# Designing a minibinder against a Succinimonas DUF493 domain-containing protein

Target sequence: MIAAAFGEVLNFPCSVKFRFIGENSGELHDNVRKFFTEDLRIVPAEIAPGRISKNGRYLTLNVTVEVSSEDMMNTVYREGARVPLVVHVL

Starting binder: MTEKREEIAKRLLNFLKEQAEEIIRFGYDSEQLQEIRNILLNEFEKIKRLLGWDSKEDIEEFEIFLDKIFKSKNR

The predicted pose of the binder on its target:
């Protein structure tokens, strides 16, 4: 997992940008926001839409959030991929 | 020191390669695969900067790997 590799180079707490790639639906942003605020109980500093093709099927959301531990980072990668409409977390 | 940083970077590179192989099996279209390719390459570059390791050969090798795996599966 990416978090295991990053744990050797990061000093927590630190600011991390995650990329949530999901289906391009009006619900994706809320689904991702609620994952952080309701499941992880933290407010991201920013959730910004990344690039989208106007005819593209997928949307990338760039989520900047303070990560307090390697465990939290692992949780974001593992549980974030299970968020409705999310396909991959990078 | 340099040897340990290189070992860490190679481990991270292998992890990114495994992630790329999982991603290609999902079935993204070519436009999305190009975006993901750029994300993975930029992440490896950022990791190398954090480690202070500036070998350009490893970045070129990773880019060739990504082009091979994403282009050969693109239809």
């Amino acid at each position: 997992m990416i978090a295991a590799a990053f744990g050797e180079v990061l000093n927590f707490p630190c600011s991390v940008k995650f990329r949530f790639i999901g289906e391009n639906s009006g619900e994706l942003h809320d689904n991702v926001r609620k994952f952080f605020t309701e499941d992880l109980r933290i407010v991201p500093a920013e959730i910004a839409p990344g690039r989208i093709s106007k005819n593209g099927r997928y949307l990338t959301l760039n989520v900047t959030v303070e990560v307090s531990s390697e465990d939290m980072m692992n949780t974001v990668y593992r549980e974030g991929a299970r968020v409705p409409l999310v396909v991959h977390v990078l | 020191m340099t040897e340990k940083r290189e070992e860490i970077a190679k481990r991270l590179l292998n992890f990114l390669k495994e992630q790329a192989e999982e991603i290609i099996r999902f079935g993204y279209d070519s436009e999305q695969l190009q975006e993901i390719r750029n994300i993975l390459l930029n992440e490896f570059e950022k990791i190398k900067r954090l480690l202070g390791w500036d070998s350009k050969e490893d970045i070129e090798e990773f880019e060739i790997f990504l082009d091979k795996i994403f282009k050969s599966k693109n239809r």

All structures and binding effects here are computed predictions, not laboratory measurements.

## Step 1

Q: The binder's Glu31, in helix 2, grazes target Ser53. What does alanine in its place do?

A: Predicted affinity holds steady, so the starting design remains the template. Alanine brushes target Arg51, and the glutamate appears dispensable.

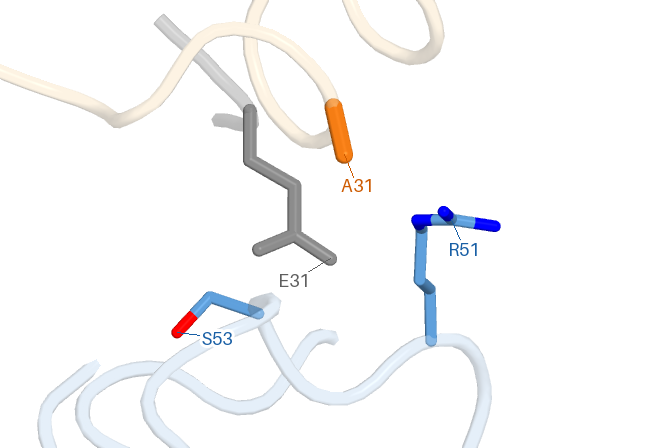
Alanine in place of Glu31 near Arg51 and Ser53, with the old side chain gray, the new orange and target residues blue. These views use one predicted model apiece and draw its polar contacts as dashes; the description keeps to bonds found in a majority of the models.

## Step 2

Q: Binder Phe26 rests against target Tyr58, Val87 and His88, Ile39 against Arg19 and Leu90, and Glu43 forms a salt bridge with Arg19. What follows from leucine, methionine and arginine in their respective places?

A: Predicted affinity decreases, and no reliable pose emerges. Arginine may repel target Arg19, though the three mutations cannot be separated.

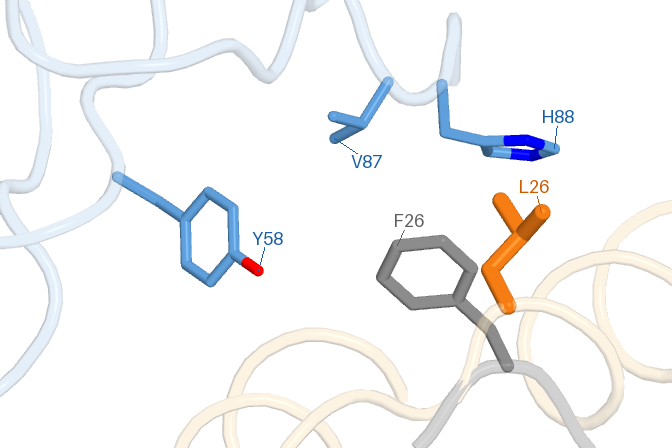
Leucine in place of Phe26, with target Tyr58, Val87 and His88.

## Step 3

Q: Binder Tyr28, in a loop, touches target Ile21, Tyr58, Val87 and His88, hydrogen-bonding to the last. Binder Ile36 meets target Ile21 and Leu90. What about asparagine in place of Tyr28, tyrosine in place of Ile36 and alanine in place of the salt-bridging Glu43?

A: The combination is expected to reduce affinity, and its placement is uncertain. Losing the ring and the salt bridge could both contribute.

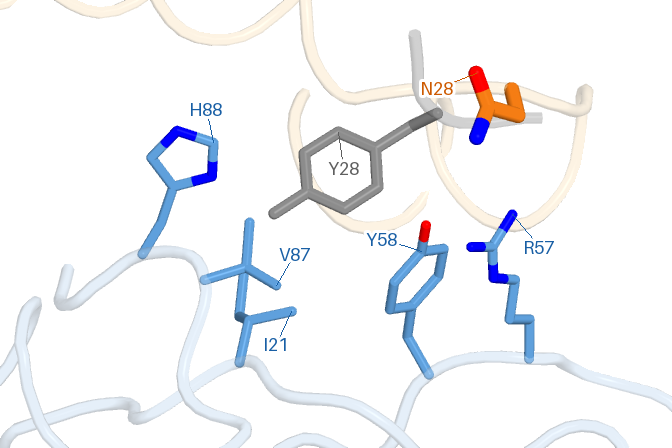
Asparagine in place of Tyr28, overlaid on the template's pose near target Ile21, Tyr58 and His88.

## Step 4

Q: Binder Glu35 hydrogen-bonds to target Thr60, and Lys46 lies near the similarly charged target Arg19. How do threonine in place of Glu35, glutamine in place of Lys46 and tryptophan in place of the packed Phe26 fare?

A: Predicted affinity decreases sharply, with no dependable pose. Any relief of repulsion is perhaps outweighed by tryptophan's bulk or the lost hydrogen bond.

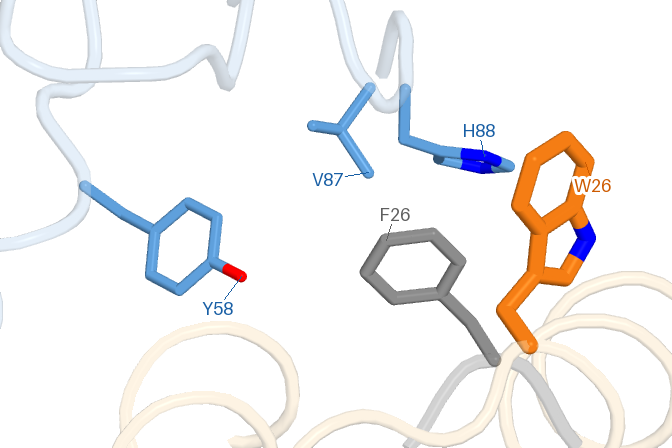
Tryptophan in place of Phe26, with target Tyr58, Val87 and His88.

## Step 5

Q: What does lysine do in place of binder Glu31, beside target Ser53?

A: It is expected to reduce affinity, leaving the pose unresolved. Since alanine is tolerated, the added positive charge near target Arg51 and Lys54 is a plausible cause.

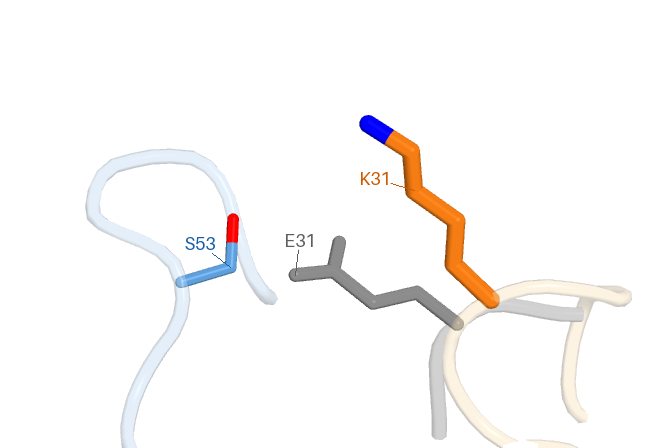
Lysine in place of Glu31, overlaid on the template's pose beside target Ser53.

## Step 6

Q: Binder Ser72, in helix 3, has no consistent target contact. Does glycine in its place matter?

A: Predicted affinity is essentially unchanged. Glycine also stays clear of the target.

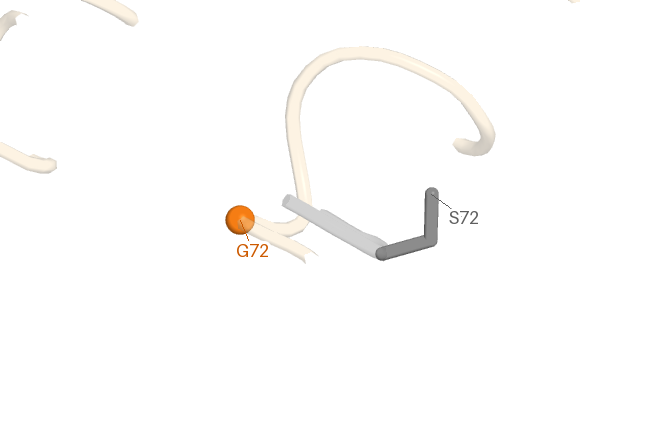
Glycine in place of Ser72, with the old binder overlaid on the new pose and no target residue nearby.

## Step 7

Q: Binder Ile8, in helix 1, leans on target Glu8. What about valine in its place?

A: Affinity is predicted to stay level. Valine keeps the contact, so the extra carbon seems unnecessary.

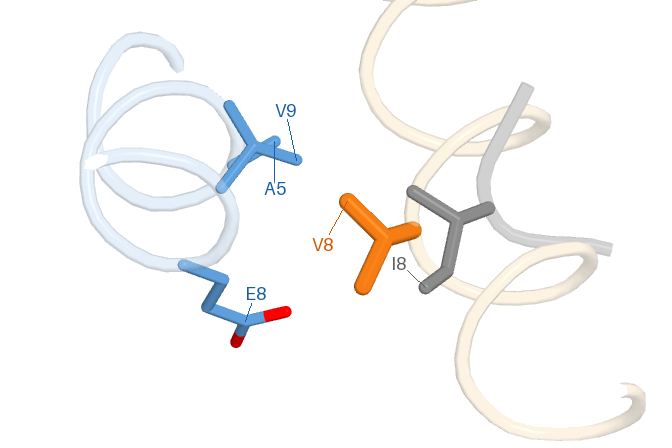
Valine in place of Ile8, with target Ala5, Glu8 and Val9.

## Step 8

Q: What comes of tyrosine in place of binder Glu31, which skims target Ser53?

A: Predicted affinity barely moves. Tyrosine lies against target Lys54, and binder Asp29 and Gln32 gain hydrogen bonds, but these bring no evident benefit.

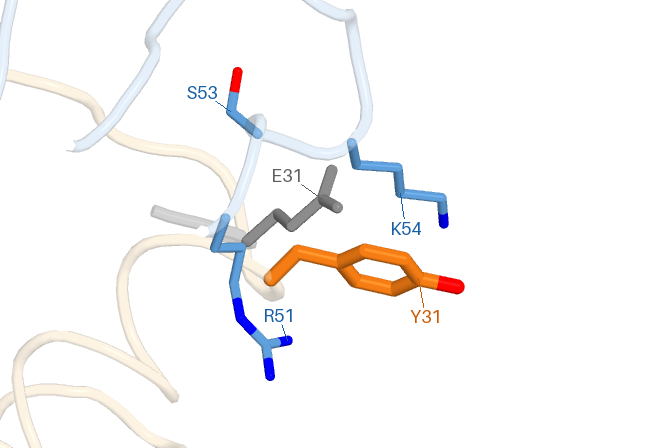
Tyrosine in place of Glu31, with target Arg51, Ser53 and Lys54.

## Step 9

Q: Binder Gln19 lightly touches target Ile2, Val89 and Leu90, while Phe26 covers Tyr58, Val87 and His88. What happens with aspartate in place of Gln19 and tyrosine in place of Phe26?

A: The pair is expected to reduce affinity greatly, and no convincing pose forms. Either a charge or a hydroxyl may be costly among these largely nonpolar neighbors.

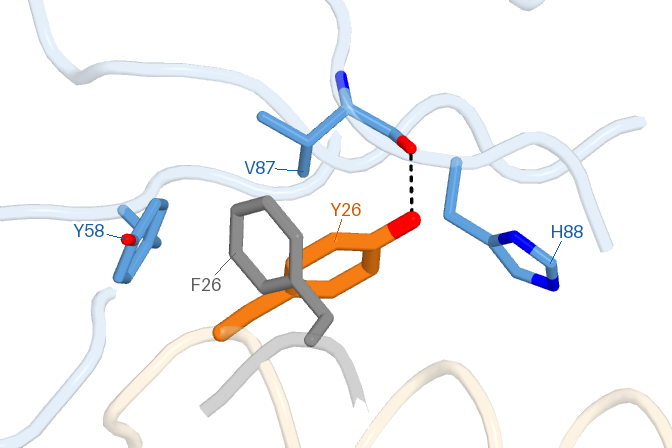
Tyrosine in place of Phe26, with target Tyr58, Val87 and His88.

## Step 10

Q: How does threonine fare in place of binder Glu31, next to target Ser53?

A: Predicted affinity decreases steeply, without a trustworthy pose. The contacts do not explain this, though threonine's branching may unsettle helix 2.

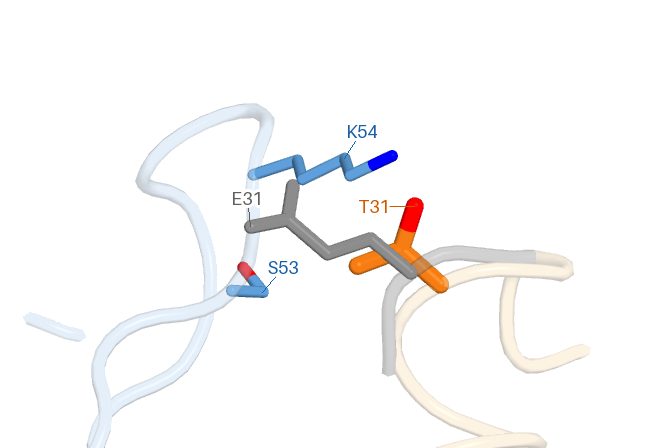
Threonine in place of Glu31, with target Ser53 and Lys54.

## Step 11

Q: Binder Tyr28 spans target Ile21, Tyr58, Val87 and His88. What does glutamine in its place do?

A: A large decrease in affinity is predicted, and the pose becomes doubtful. Glutamine can hydrogen-bond but probably cannot replace the ring's packing.

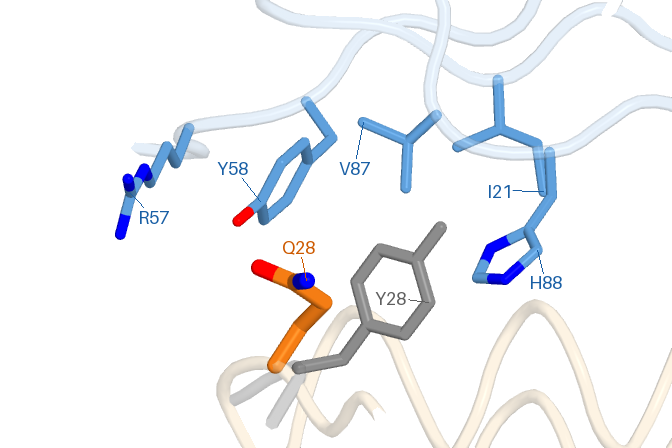
Glutamine in place of Tyr28, overlaid on the template's pose near target Ile21, Tyr58 and His88.

## Step 12

Q: And serine in place of binder Tyr28, whose contacts include the hydrogen bond to target His88?

A: This too is expected to reduce affinity severely, with no settled pose. A hydroxyl without the ring apparently falls short.

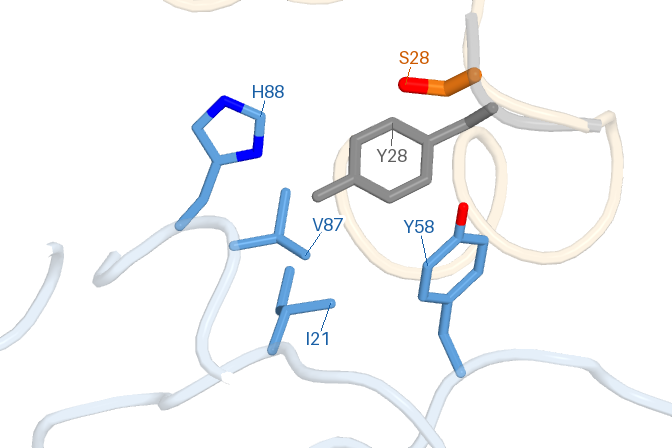
Serine in place of Tyr28, overlaid on the template's pose near target Ile21, Tyr58 and His88.

## Step 13

Q: Binder Gln32, in helix 2, only brushes target Ile21, Tyr58 and Thr60. What about phenylalanine in its place?

A: Predicted affinity increases, and this variant becomes the template. The ring nestles against target Ile21, Arg51, Ile52, Ser53 and Tyr58, probably burying surface that glutamine covered poorly.

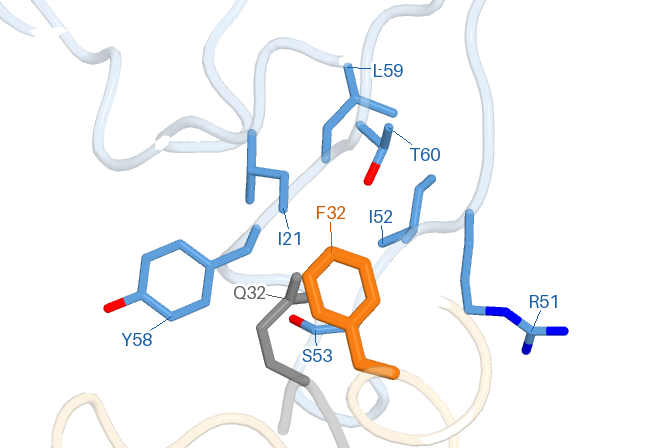
Phenylalanine in place of Gln32, with target Ile21, Arg51, Ile52, Ser53 and Tyr58.

## Step 14

Q: Binder Phe26 contacts target Tyr58, Val87 and His88, and Ile39 contacts Arg19 and Leu90. What follows from isoleucine in place of Phe26 and leucine in place of Ile39?

A: Predicted affinity decreases. Isoleucine retains only target Val87, leucine only Arg19, and binder Tyr28 loses target His88. Binder Gln19 and Glu22 reach that histidine, but seemingly cannot offset the thinner packing.

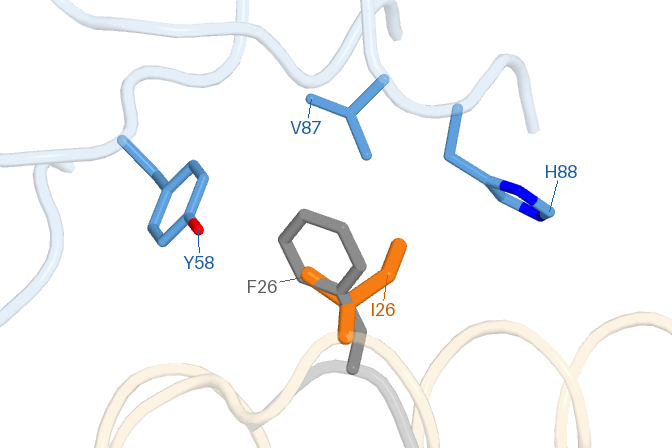
Isoleucine in place of Phe26, with target Tyr58, Val87 and His88.

## Step 15

Q: In the template, binder Ile8 grazes target Ala5, Glu8 and Val9, Glu35 forms a salt bridge with Arg51, and Ile39 meets Arg19 and Leu90. What do phenylalanine, lysine and leucine in their respective places do?

A: Predicted affinity stays about the same, so the template stands. The pose shifts, and phenylalanine reaches target Val9, Leu10, Glu70 and Met73. Lysine trades the salt bridge for a hydrogen bond to the backbone of target Ile52, while leucine misses Leu90. Gains and losses may cancel.

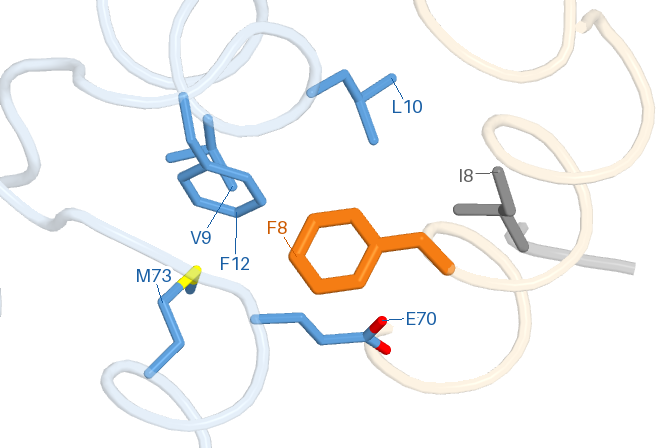
Phenylalanine in place of Ile8, with the old binder overlaid on the new pose near target Val9, Leu10, Glu70 and Met73.

## Step 16

Q: Along helix 2, binder Ile36 touches target Ile21 and Leu90, and Ile47 touches Phe6 and Val9. How do lysine in place of Ile36 and tyrosine in place of Ile47 fare?

A: Together they are expected to enhance affinity greatly, giving a new template. Both keep those contacts, and lysine adds a hydrogen bond to target Thr60. Binder Leu12, Phe15 and Gln19 also gain packing. Lysine's long chain and charged tip plausibly suit this mixed surface, but neither mutation is tested alone.

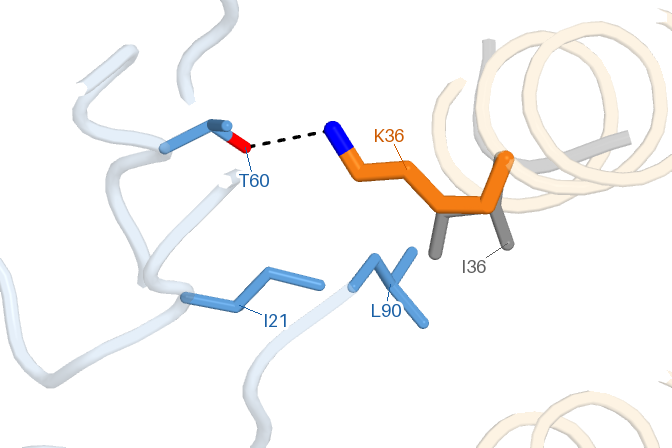
Lysine in place of Ile36, with target Ile21, Thr60 and Leu90.

## Step 17

Q: Binder Phe26 sits on target Tyr58, Val87 and His88, and Lys36 engages Ile21, Thr60 and Leu90. What about valine in place of Phe26 and serine in place of Lys36?

A: Predicted affinity decreases. Valine loses target Val87, while serine hardly reaches Ile21 and Leu90 and lacks the Thr60 bond. Either shortening could be responsible.

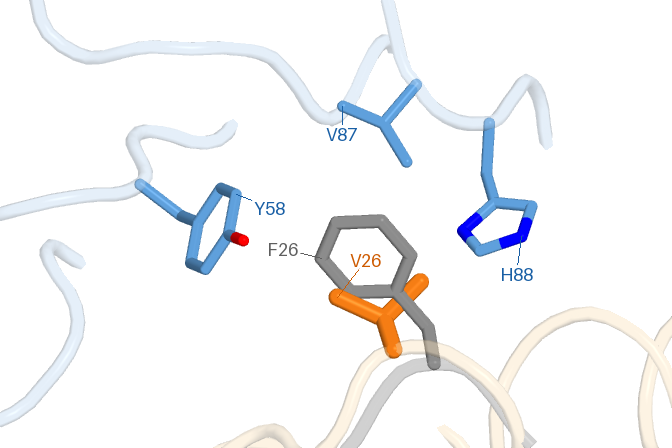
Valine in place of Phe26, with target Tyr58, Val87 and His88.

## Step 18

Q: Binder Phe26 and Tyr28 share target Tyr58 and His88, Tyr28 hydrogen-bonding to the latter, and Glu35 pairs with target Arg51. What comes of valine in place of Phe26, phenylalanine in place of Tyr28 and aspartate in place of Glu35?

A: Predicted affinity increases, and all three are carried forward. Valine touches target Tyr58, phenylalanine covers Ile21, Tyr58 and Val87, and aspartate keeps the salt bridge. Binder Gln19 and Glu22 now hydrogen-bond to target His88, perhaps compensating for the missing hydroxyl. No single mutation can be credited, but valine's presence here suggests that serine contributed to the loss in step 17.

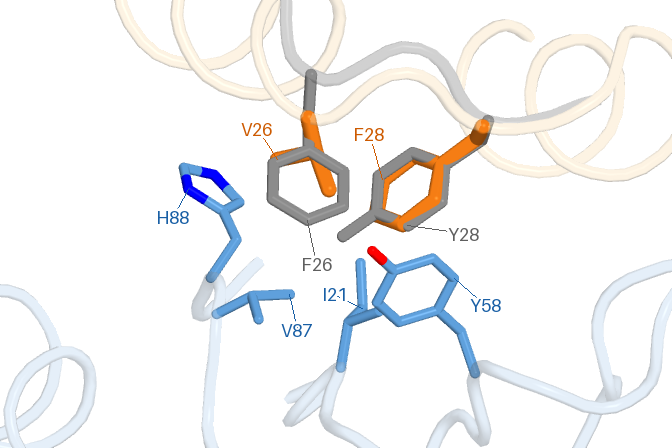
Phenylalanine in place of Tyr28 and valine in place of Phe26, with target Ile21, Tyr58, Val87 and His88.

## What the target wants

The best design combines the mutations of steps 13, 16 and 18, with a confidently modelled interface and predicted affinity far above the start.

Final binder: MTEKREEIAKRLLNFLKEQAEEIIRVGFDSEFLQDKRNILLNEFEKYKRLLGWDSKEDIEEFEIFLDKIFKSKNR

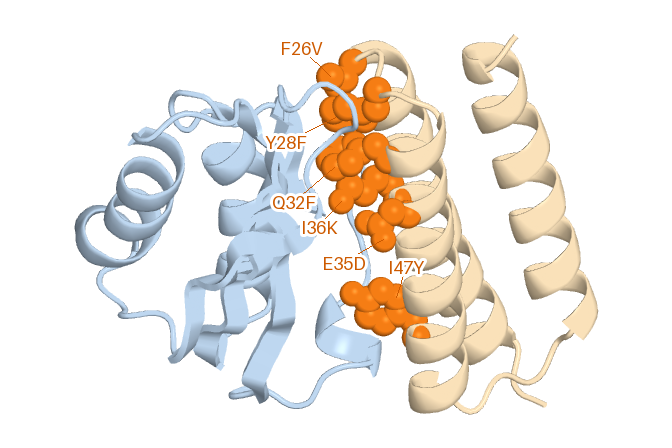
The final complex, with the target pale blue, the binder pale orange and mutated side chains as orange spheres.

The predictions favor aromatic rings at binder positions 28 and 32, against target Ile21 and Tyr58, and a long side chain such as lysine at 36, reaching Leu90 and Thr60. Valine suffices at 26 in this setting. Acidic binder residues at 35 and 43 pair with target Arg51 and Arg19, while polar ones at 19 and 22 bond to His88. Binder Leu12, Phe15, Tyr47 and Leu51 cover the nonpolar patch around target Phe6 and Val9.

The predictions disfavor glutamine or serine at binder position 28 and lysine or threonine at 31. Tryptophan or tyrosine at 26, serine at 36 and loss of the acid at 43 also warrant caution, although each appears only alongside other mutations.